A nanobody against a DUF86 domain-containing protein

A lone proline, in a loop beside helices bearing aliphatic and acidic side chains, marks this site on the target, a DUF86 domain-containing protein from Bacillota. Structures and outcomes alike are computed: each ranking comes from a prediction of the interface, not from an experiment.

Target sequence: MKEHERNARILSSIISYCEQIDTTVRHFGKEYKIFLNNPIYRNAVSLCILQIGEQVGHLSDNFKLLHKEIPWRDIKLMRNIVAHRYGTVDHSITWDVVENDIPALEAFCRNILKKES

Starting nanobody: QVQLVESGGGSVQAGGSLRLSCAASGYTSSIKGMGWFRQAPGKEREGVAALRTSTGYAYYADSVKGRFTVSLDNAKNTVYLQMNSLKPEDTALYYCAARKIFFGYSMSAESFNYWGQGTQVTVSA

This is the structural model for those sequences.
Amino acid sequence: MKEHERNARILSSIISYCEQIDTTVRHFGKEYKIFLNNPIYRNAVSLCILQIGEQVGHLSDNFKLLHKEIPWRDIKLMRNIVAHRYGTVDHSITWDVVENDIPALEAFCRNILKKES
Amino acid sequence: QVQLVESGGGSVQAGGSLRLSCAASGYTSSIKGMGWFRQAPGKEREGVAALRTSTGYAYYADSVKGRFTVSLDNAKNTVYLQMNSLKPEDTALYYCAARKIFFGYSMSAESFNYWGQGTQVTVSA
Repeated sequence: MKEHERNARILSSIISYCEQIDTTVRHFGKEYKIFLNNPIYRNAVSLCILQIGEQVGHLSDNFKLLHKEIPWRDIKLMRNIVAHRYGTVDHSITWDVVENDIPALEAFCRNILKKES
Repeated sequence: QVQLVESGGGSVQAGGSLRLSCAASGYTSSIKGMGWFRQAPGKEREGVAALRTSTGYAYYADSVKGRFTVSLDNAKNTVYLQMNSLKPEDTALYYCAARKIFFGYSMSAESFNYWGQGTQVTVSA
């Protein structure tokens, strides 16, 4: 599989997880109080963030150099913030990522796929 | 392009206060985060304080938490750094920085896209 085809499939996977977060938010409710008080909701979102970080780790170095405006390292490391080894995770940070960063990441990934298709 | 212009640097005695300002101009609608970095002689540039422009949510380096406050005036596209209880260790060249995409709460310089030229802060014992 060519590098650009593999990167495109990775971007599509990231988009899918961003869509799953959106679906989860619509299902449970778009309010921090609901998110804070429901561990099933938080776990569903956290799994998607973990998978986004995993997928970012598979993007080629050349691709990441071409798109330096995206903080790829920070996105990959966000999985560590939501993992169980961070037993004191600040859920307000996770919620801020859900509200403000996930839509931006999704839009970026979609724009790249449009330009390269 | 985005241009960042800092002001408010100067000299002050330990325990004193200073307020830095950074005015953003150009395509400012693309800015999702703004903040401050500093570099002391012989040291690496380090993040000090930053915020998300959409919400004003602020985050800080541990060394300045409780003493410094970052804030944003959206109408003026200006970010401020209020520095209280200043110490000689705060002496550095302070840089305004802006980022186009906000994912995570990084204080890493590589996460920021636009930089000012810096303003000197000197704190004497």

Numbering runs sequentially along each chain and follows no antibody scheme. Initially, the binder's Arg52 in CDR2 forms salt bridges with target Asp96 and Asp101. From CDR3, Ile101, Phe103 and Tyr105 lie against largely nonpolar target side chains, while Ser106 and Ser111 hydrogen-bond to target Asp74. Each trial alters the baseline, the best binder design so far, and is compared with it.

1. R52F replaces the CDR2 arginine that pairs with target Asp96 and Asp101. The variant ranks lower and is set aside. No reliable binding geometry emerges, plausibly because a neutral ring cannot offer these carboxylates the charge and hydrogen bonds of arginine.

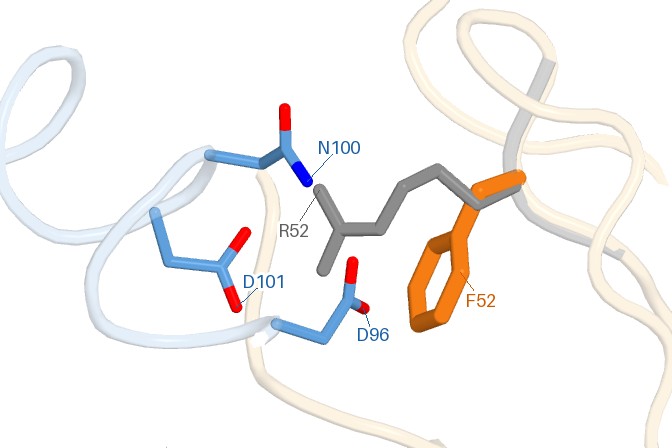
R52F, overlaid on the baseline pose near target Asp96, Asn100 and Asp101, with the old side chain gray, the new one orange and target residues blue. These views use one predicted model apiece and draw its polar contacts as dashes; only those that persist from model to model count as bonds in the text.

2. S111R puts a long, positive side chain in place of a CDR3 serine that hydrogen-bonds to target Asp74. It ranks lower, and the baseline stands. The complex cannot be placed with confidence. Although arginine complements aspartate in charge, it may be too large for this position.

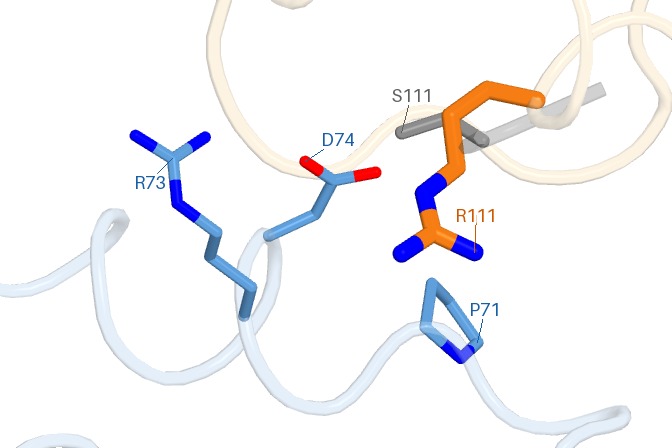
S111R with target Pro71, Arg73 and Asp74.

3. Y57T+F103L replaces two aromatic residues. Tyr57 in CDR2 grazes target Asp90, Ser92 and Ile93, while Phe103 in CDR3 rests on target Ile75, Met78, Val97, Asp101 and Leu105. The ranking is about the same, and the pair is not kept. Binder Thr57 makes only light contact. The leucine retains target Ile75, Asp101 and Leu105 but trades Met78 and Val97 for Ile70 and Pro71, and binder Tyr105 reaches target Val97. The patch seems to accept another hydrophobic shape, though the substitutions could offset each other.

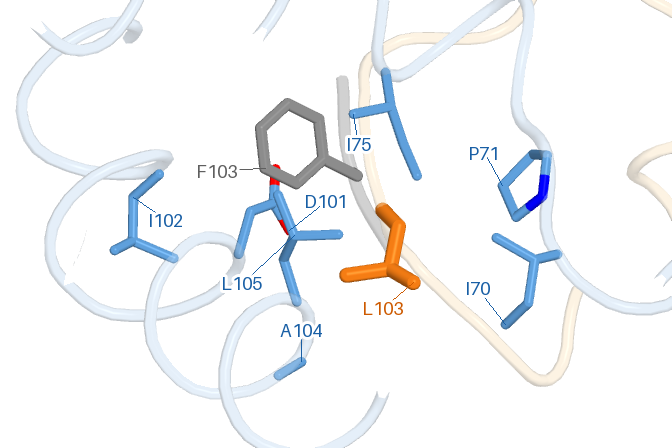
F103L with target Ile70, Pro71, Ile75, Asp101 and Leu105.

4. R99D+F103E places acids in CDR3 at Arg99, which brushes target Pro71 and Asp74, and at Phe103, which covers the nonpolar patch. This design ranks lower and is dropped. Its position on the target is uncertain. Repulsion from target aspartates and the cost of burying a charge are both plausible, but neither substitution is isolated.

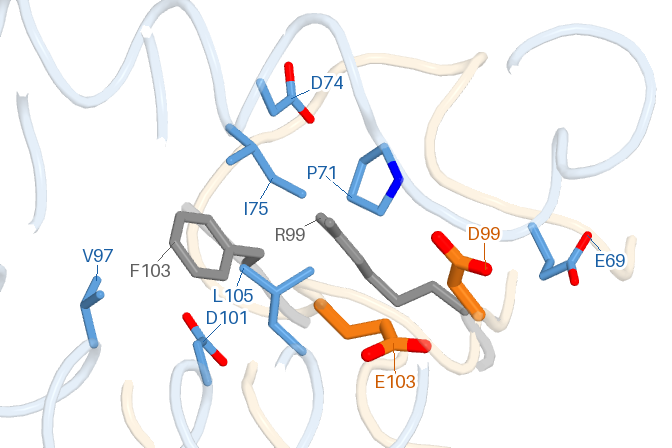
R99D+F103E, overlaid on the baseline pose near target Pro71, Asp74, Ile75, Val97, Asp101 and Leu105.

5. R52L+N113L substitutes leucine for Arg52, the partner of target Asp96 and Asp101, and for CDR3 Asn113, which skims target Glu69. The pair ranks lower and is discarded. Again no dependable complex forms. Loss of the arginine's salt bridges would agree with trial 1, although N113L may contribute.

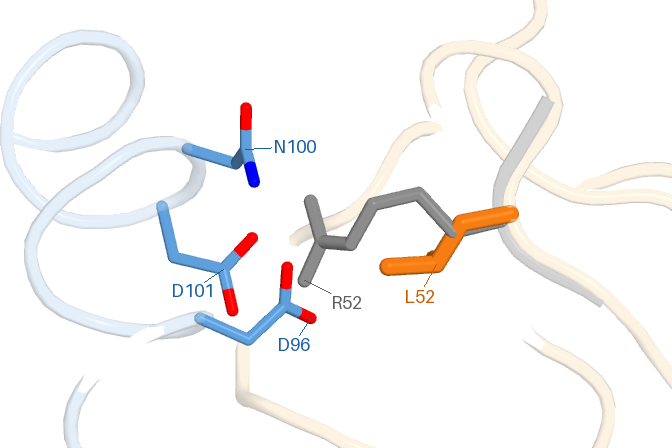
R52L, overlaid on the baseline pose near target Asp96, Asn100 and Asp101.

6. I101F changes the CDR3 isoleucine that lies against target Pro71. The variant ranks higher and becomes the baseline. Phenylalanine keeps the proline contact and extends along the target loop to Glu69 and Ile70. Aromatic faces pair well with proline rings, and the broader side chain probably covers this loop more fully.

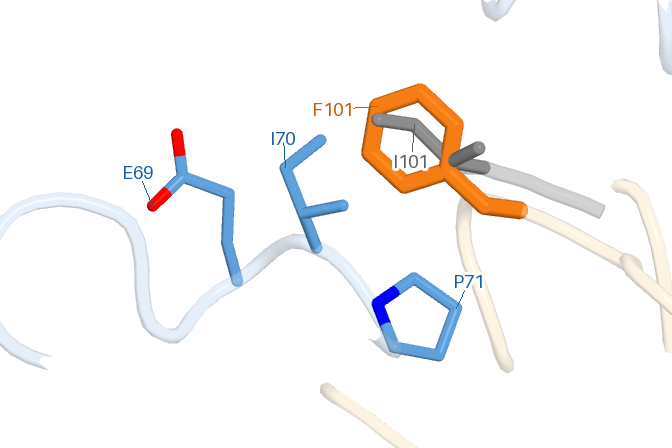
I101F with target Glu69, Ile70 and Pro71.

7. Y105T shortens the CDR3 residue that leans on target Ile93 and hydrogen-bonds to Asp96. The ranking hardly moves, so tyrosine stays. Threonine preserves the Ile93 contact without the hydrogen bond, suggesting that this bond brings little net benefit here.

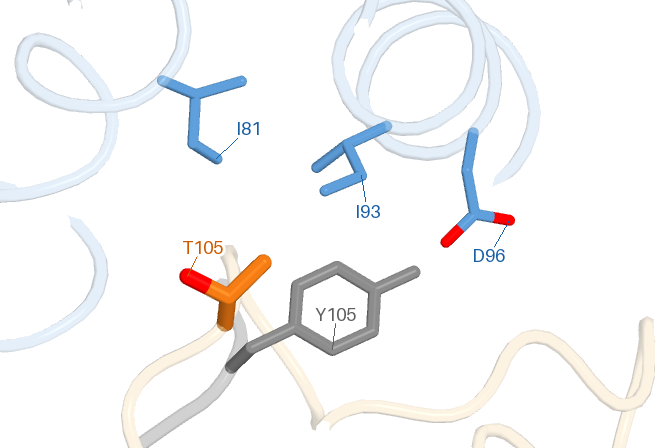
Y105T with target Ile81, Ile93 and Asp96.

8. Y57R+K100L alters CDR2 Tyr57, now packed against target Ile93, and CDR3 Lys100, which has no persistent target contact. Together they rank higher, and both are carried forward. Binder Arg57 takes over the salt bridge to target Asp96 from Arg52, and the backbone of binder Phe103 gains a hydrogen bond to target Asp101. The new leucine finds no steady partner. Another cation near the acidic helix is a reasonable explanation, but the credit cannot be divided between the substitutions.

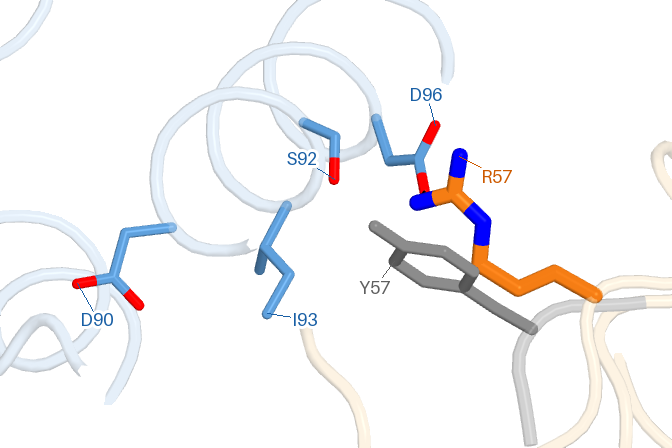
Y57R with target Asp90, Ser92, Ile93 and Asp96.

9. S108T adds a methyl group to a CDR3 serine in glancing contact with target Arg73. It ranks about level with the baseline and is not adopted. Threonine has no lasting target contact, and the backbone bond from binder Phe103 to target Asp101 disappears. The position appears peripheral.

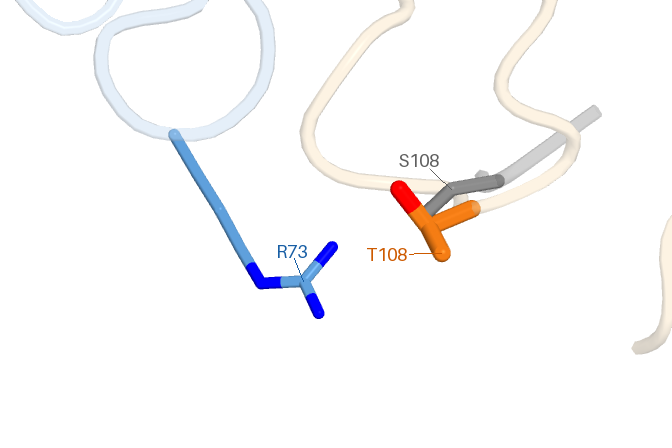
S108T with target Arg73.

10. Y105T is tried on the baseline containing Y57R+K100L, where Tyr105 still meets target Ile93 and hydrogen-bonds to Asp96. The design ranks far higher and becomes the new baseline. Threonine keeps the Ile93 contact while the polar network rearranges. Binder Arg52 switches from target Asp101 to Asp96, binder Arg57 releases Asp96, and binder Ser54 hydrogen-bonds to it. Lys32 in CDR1 settles against target Asn100, and binder Phe103 leaves target Pro71. Removing the bulky ring may let CDR2 seat differently. Since the same substitution is neutral in trial 7, its benefit appears to depend on one or both substitutions from trial 8.

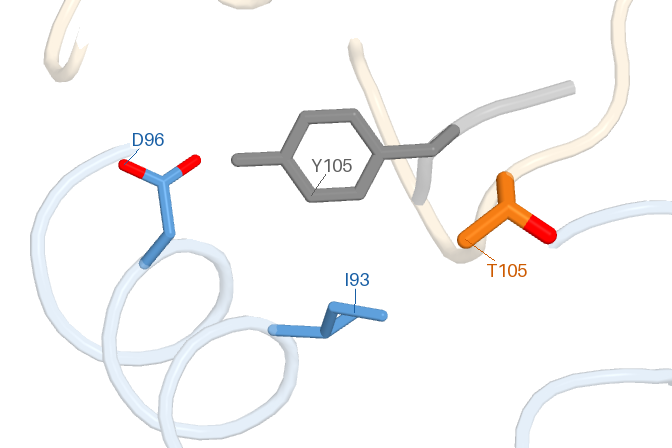
Y105T with target Ile93 and Asp96.

11. E110Q neutralizes a CDR3 glutamate that only just reaches target Arg73. The ranking is essentially unchanged, and glutamate is retained. Glutamine makes no consistent contact, so the possible charge pair probably contributes little.

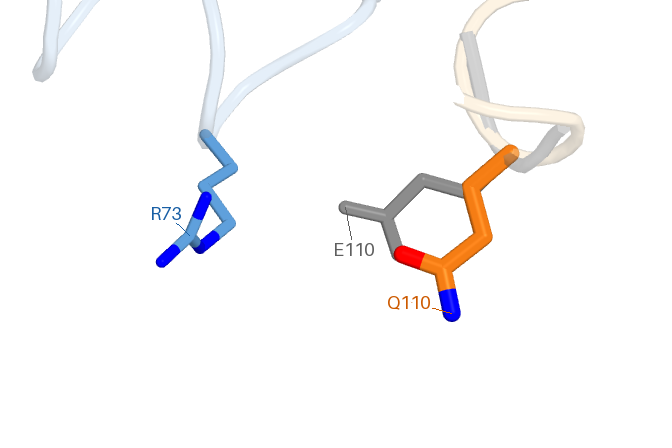
E110Q with target Arg73.

12. F101M puts a flexible thioether in place of the CDR3 ring that now contacts target Ile70, Pro71, Asp101, Ala104 and Leu105. Methionine ranks lower and is not kept. It holds Ile70, Pro71 and Ala104 but loses Asp101 and Leu105. Elsewhere, binder Arg52 and Glu110 gain salt bridges to target Asp101 and Arg73, respectively, and binder Phe103 reaches target Ile102. These additions apparently do not make up for the ring's broad packing surface.

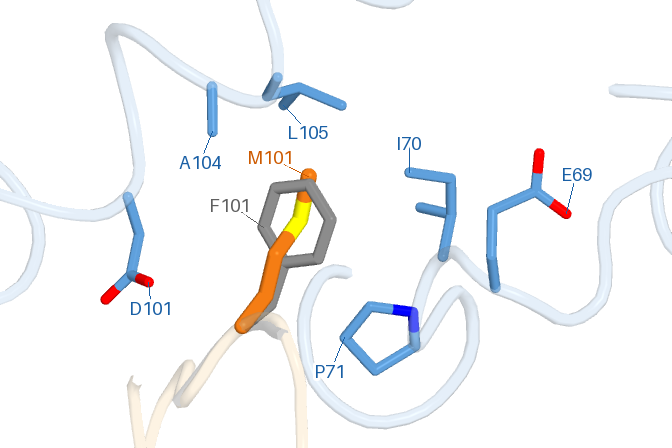
F101M with target Ile70, Pro71, Asp101, Ala104 and Leu105.

13. F101Q substitutes a polar amide for the same ring, which spans the target from Pro71 to Leu105. The result ranks far lower, and phenylalanine remains. Glutamine packs only against target Pro71 and Phe108. Although some contacts form elsewhere, binder Lys32 loses target Asn100, binder Ser54 loses Asp96, and the backbone of binder Phe102 loses its bond to Asp101. An amide is costly to desolvate against nonpolar surface, which may explain why it fares worse than methionine.

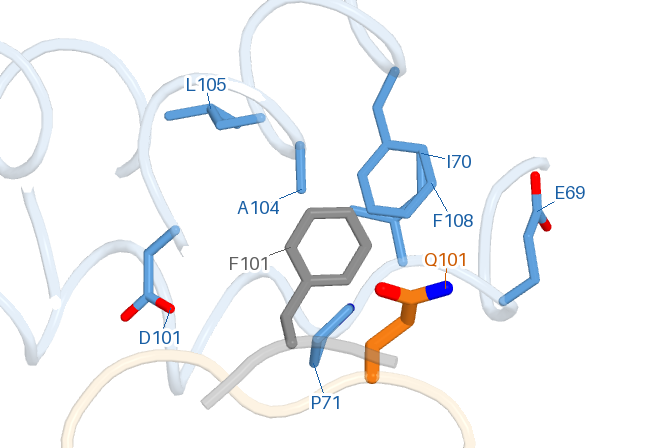
F101Q with target Ile70, Pro71, Ala104, Leu105 and Phe108.

14. R99K+G104R changes CDR3 at Arg99, now salt-bridged to target Asp74, and at Gly104, which lightly contacts target Met78, Ile81, Ile93 and Val97. Ranking far lower, the pair is rejected. Binder Arg104 pairs with target Asp74 and lies against Leu77, while binder Lys99 scarcely reaches the aspartate. Polar contacts shift elsewhere, and binder Phe101 and Phe103 lose target Leu105 and Val97, respectively. Bulk at the glycine may disturb their packing, or lysine may be a poor substitute for arginine; the trial cannot distinguish these causes.

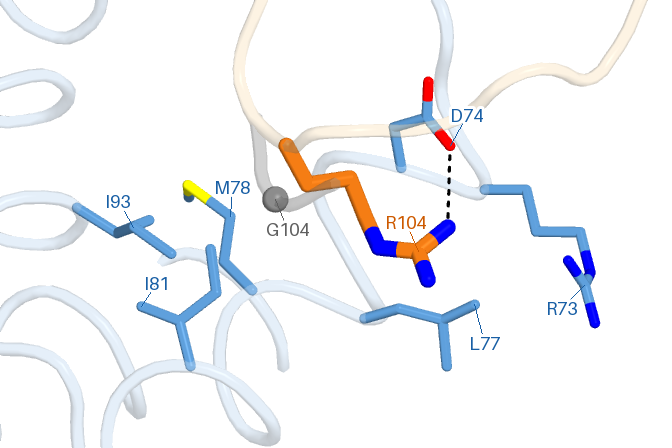
G104R with target Asp74, Leu77, Met78, Ile81 and Ile93.

15. S111G removes the CDR3 serine side chain that hydrogen-bonds to target Asp74. The variant ranks far lower, leaving the baseline in place. Glycine merely brushes target Pro71 and Asp74. Binder Ser106 picks up a bond to that aspartate, but binder Lys32 loses target Asn100 and the Phe102 backbone loses target Asp101. Taken with trial 2, this suggests that a small hydrogen-bond donor steadies the loop, whereas glycine may loosen it.

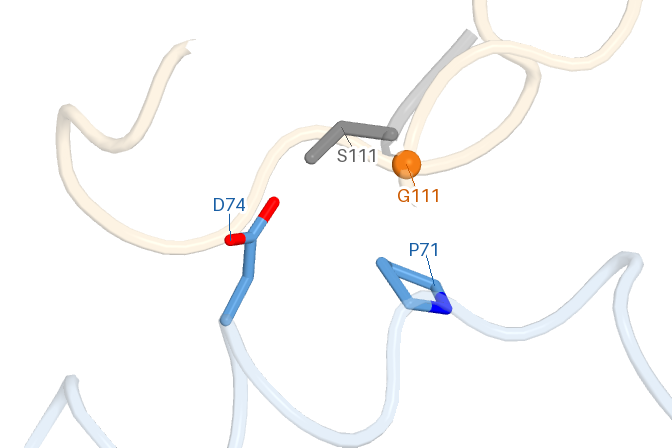
S111G with target Pro71 and Asp74.

The best design overall is that of trial 10, carrying Y57R+K100L+I101F+Y105T. It ranks far higher than the starting nanobody, and its interface is predicted with confidence.

Final sequence: QVQLVESGGGSVQAGGSLRLSCAASGYTSSIKGMGWFRQAPGKEREGVAALRTSTGRAYYADSVKGRFTVSLDNAKNTVYLQMNSLKPEDTALYYCAARLFFFGTSMSAESFNYWGQGTQVTVSA

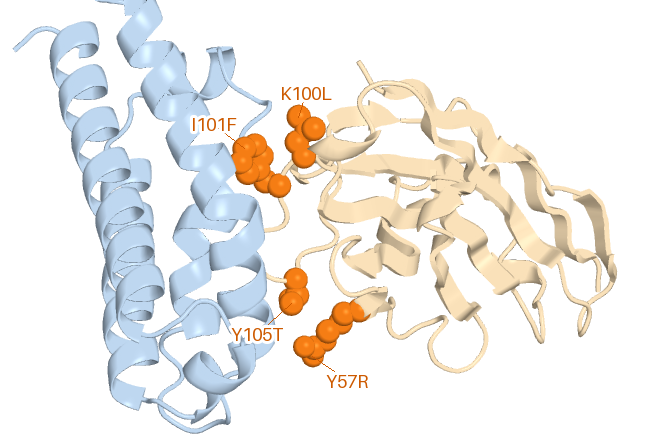
The whole final complex, with the target pale blue, the binder pale orange and side chains that differ from the start as orange spheres.

The predictions favor a hydrophobic CDR3 center surrounded by partners for the target's aspartates. At binder position 101, phenylalanine outranks isoleucine, methionine and glutamine, covering target Pro71 and the adjacent helix. Binder position 103 suits a hydrophobe against target Ile75 and Leu105, with leucine tolerated in one paired trial. Target Asp74 is met by the binder's small Ser111 and cationic Arg99.

In CDR2, the favored arrangement has Arg52 and Ser54 engaging target Asp96, and Arg57 reaching target Asp90 and Ser92. Compact threonine at binder position 105 helps, but only in the background containing Y57R+K100L. Binder positions 108 and 110 accept conservative changes.

The predictions argue against hydrophobic replacements for binder Arg52, a polar amide at 101, and either a bulky side chain or none at 111. Less certainly, because the evidence comes from paired substitutions, they also disfavor acids at binder positions 99 and 103 and a large residue in place of Gly104.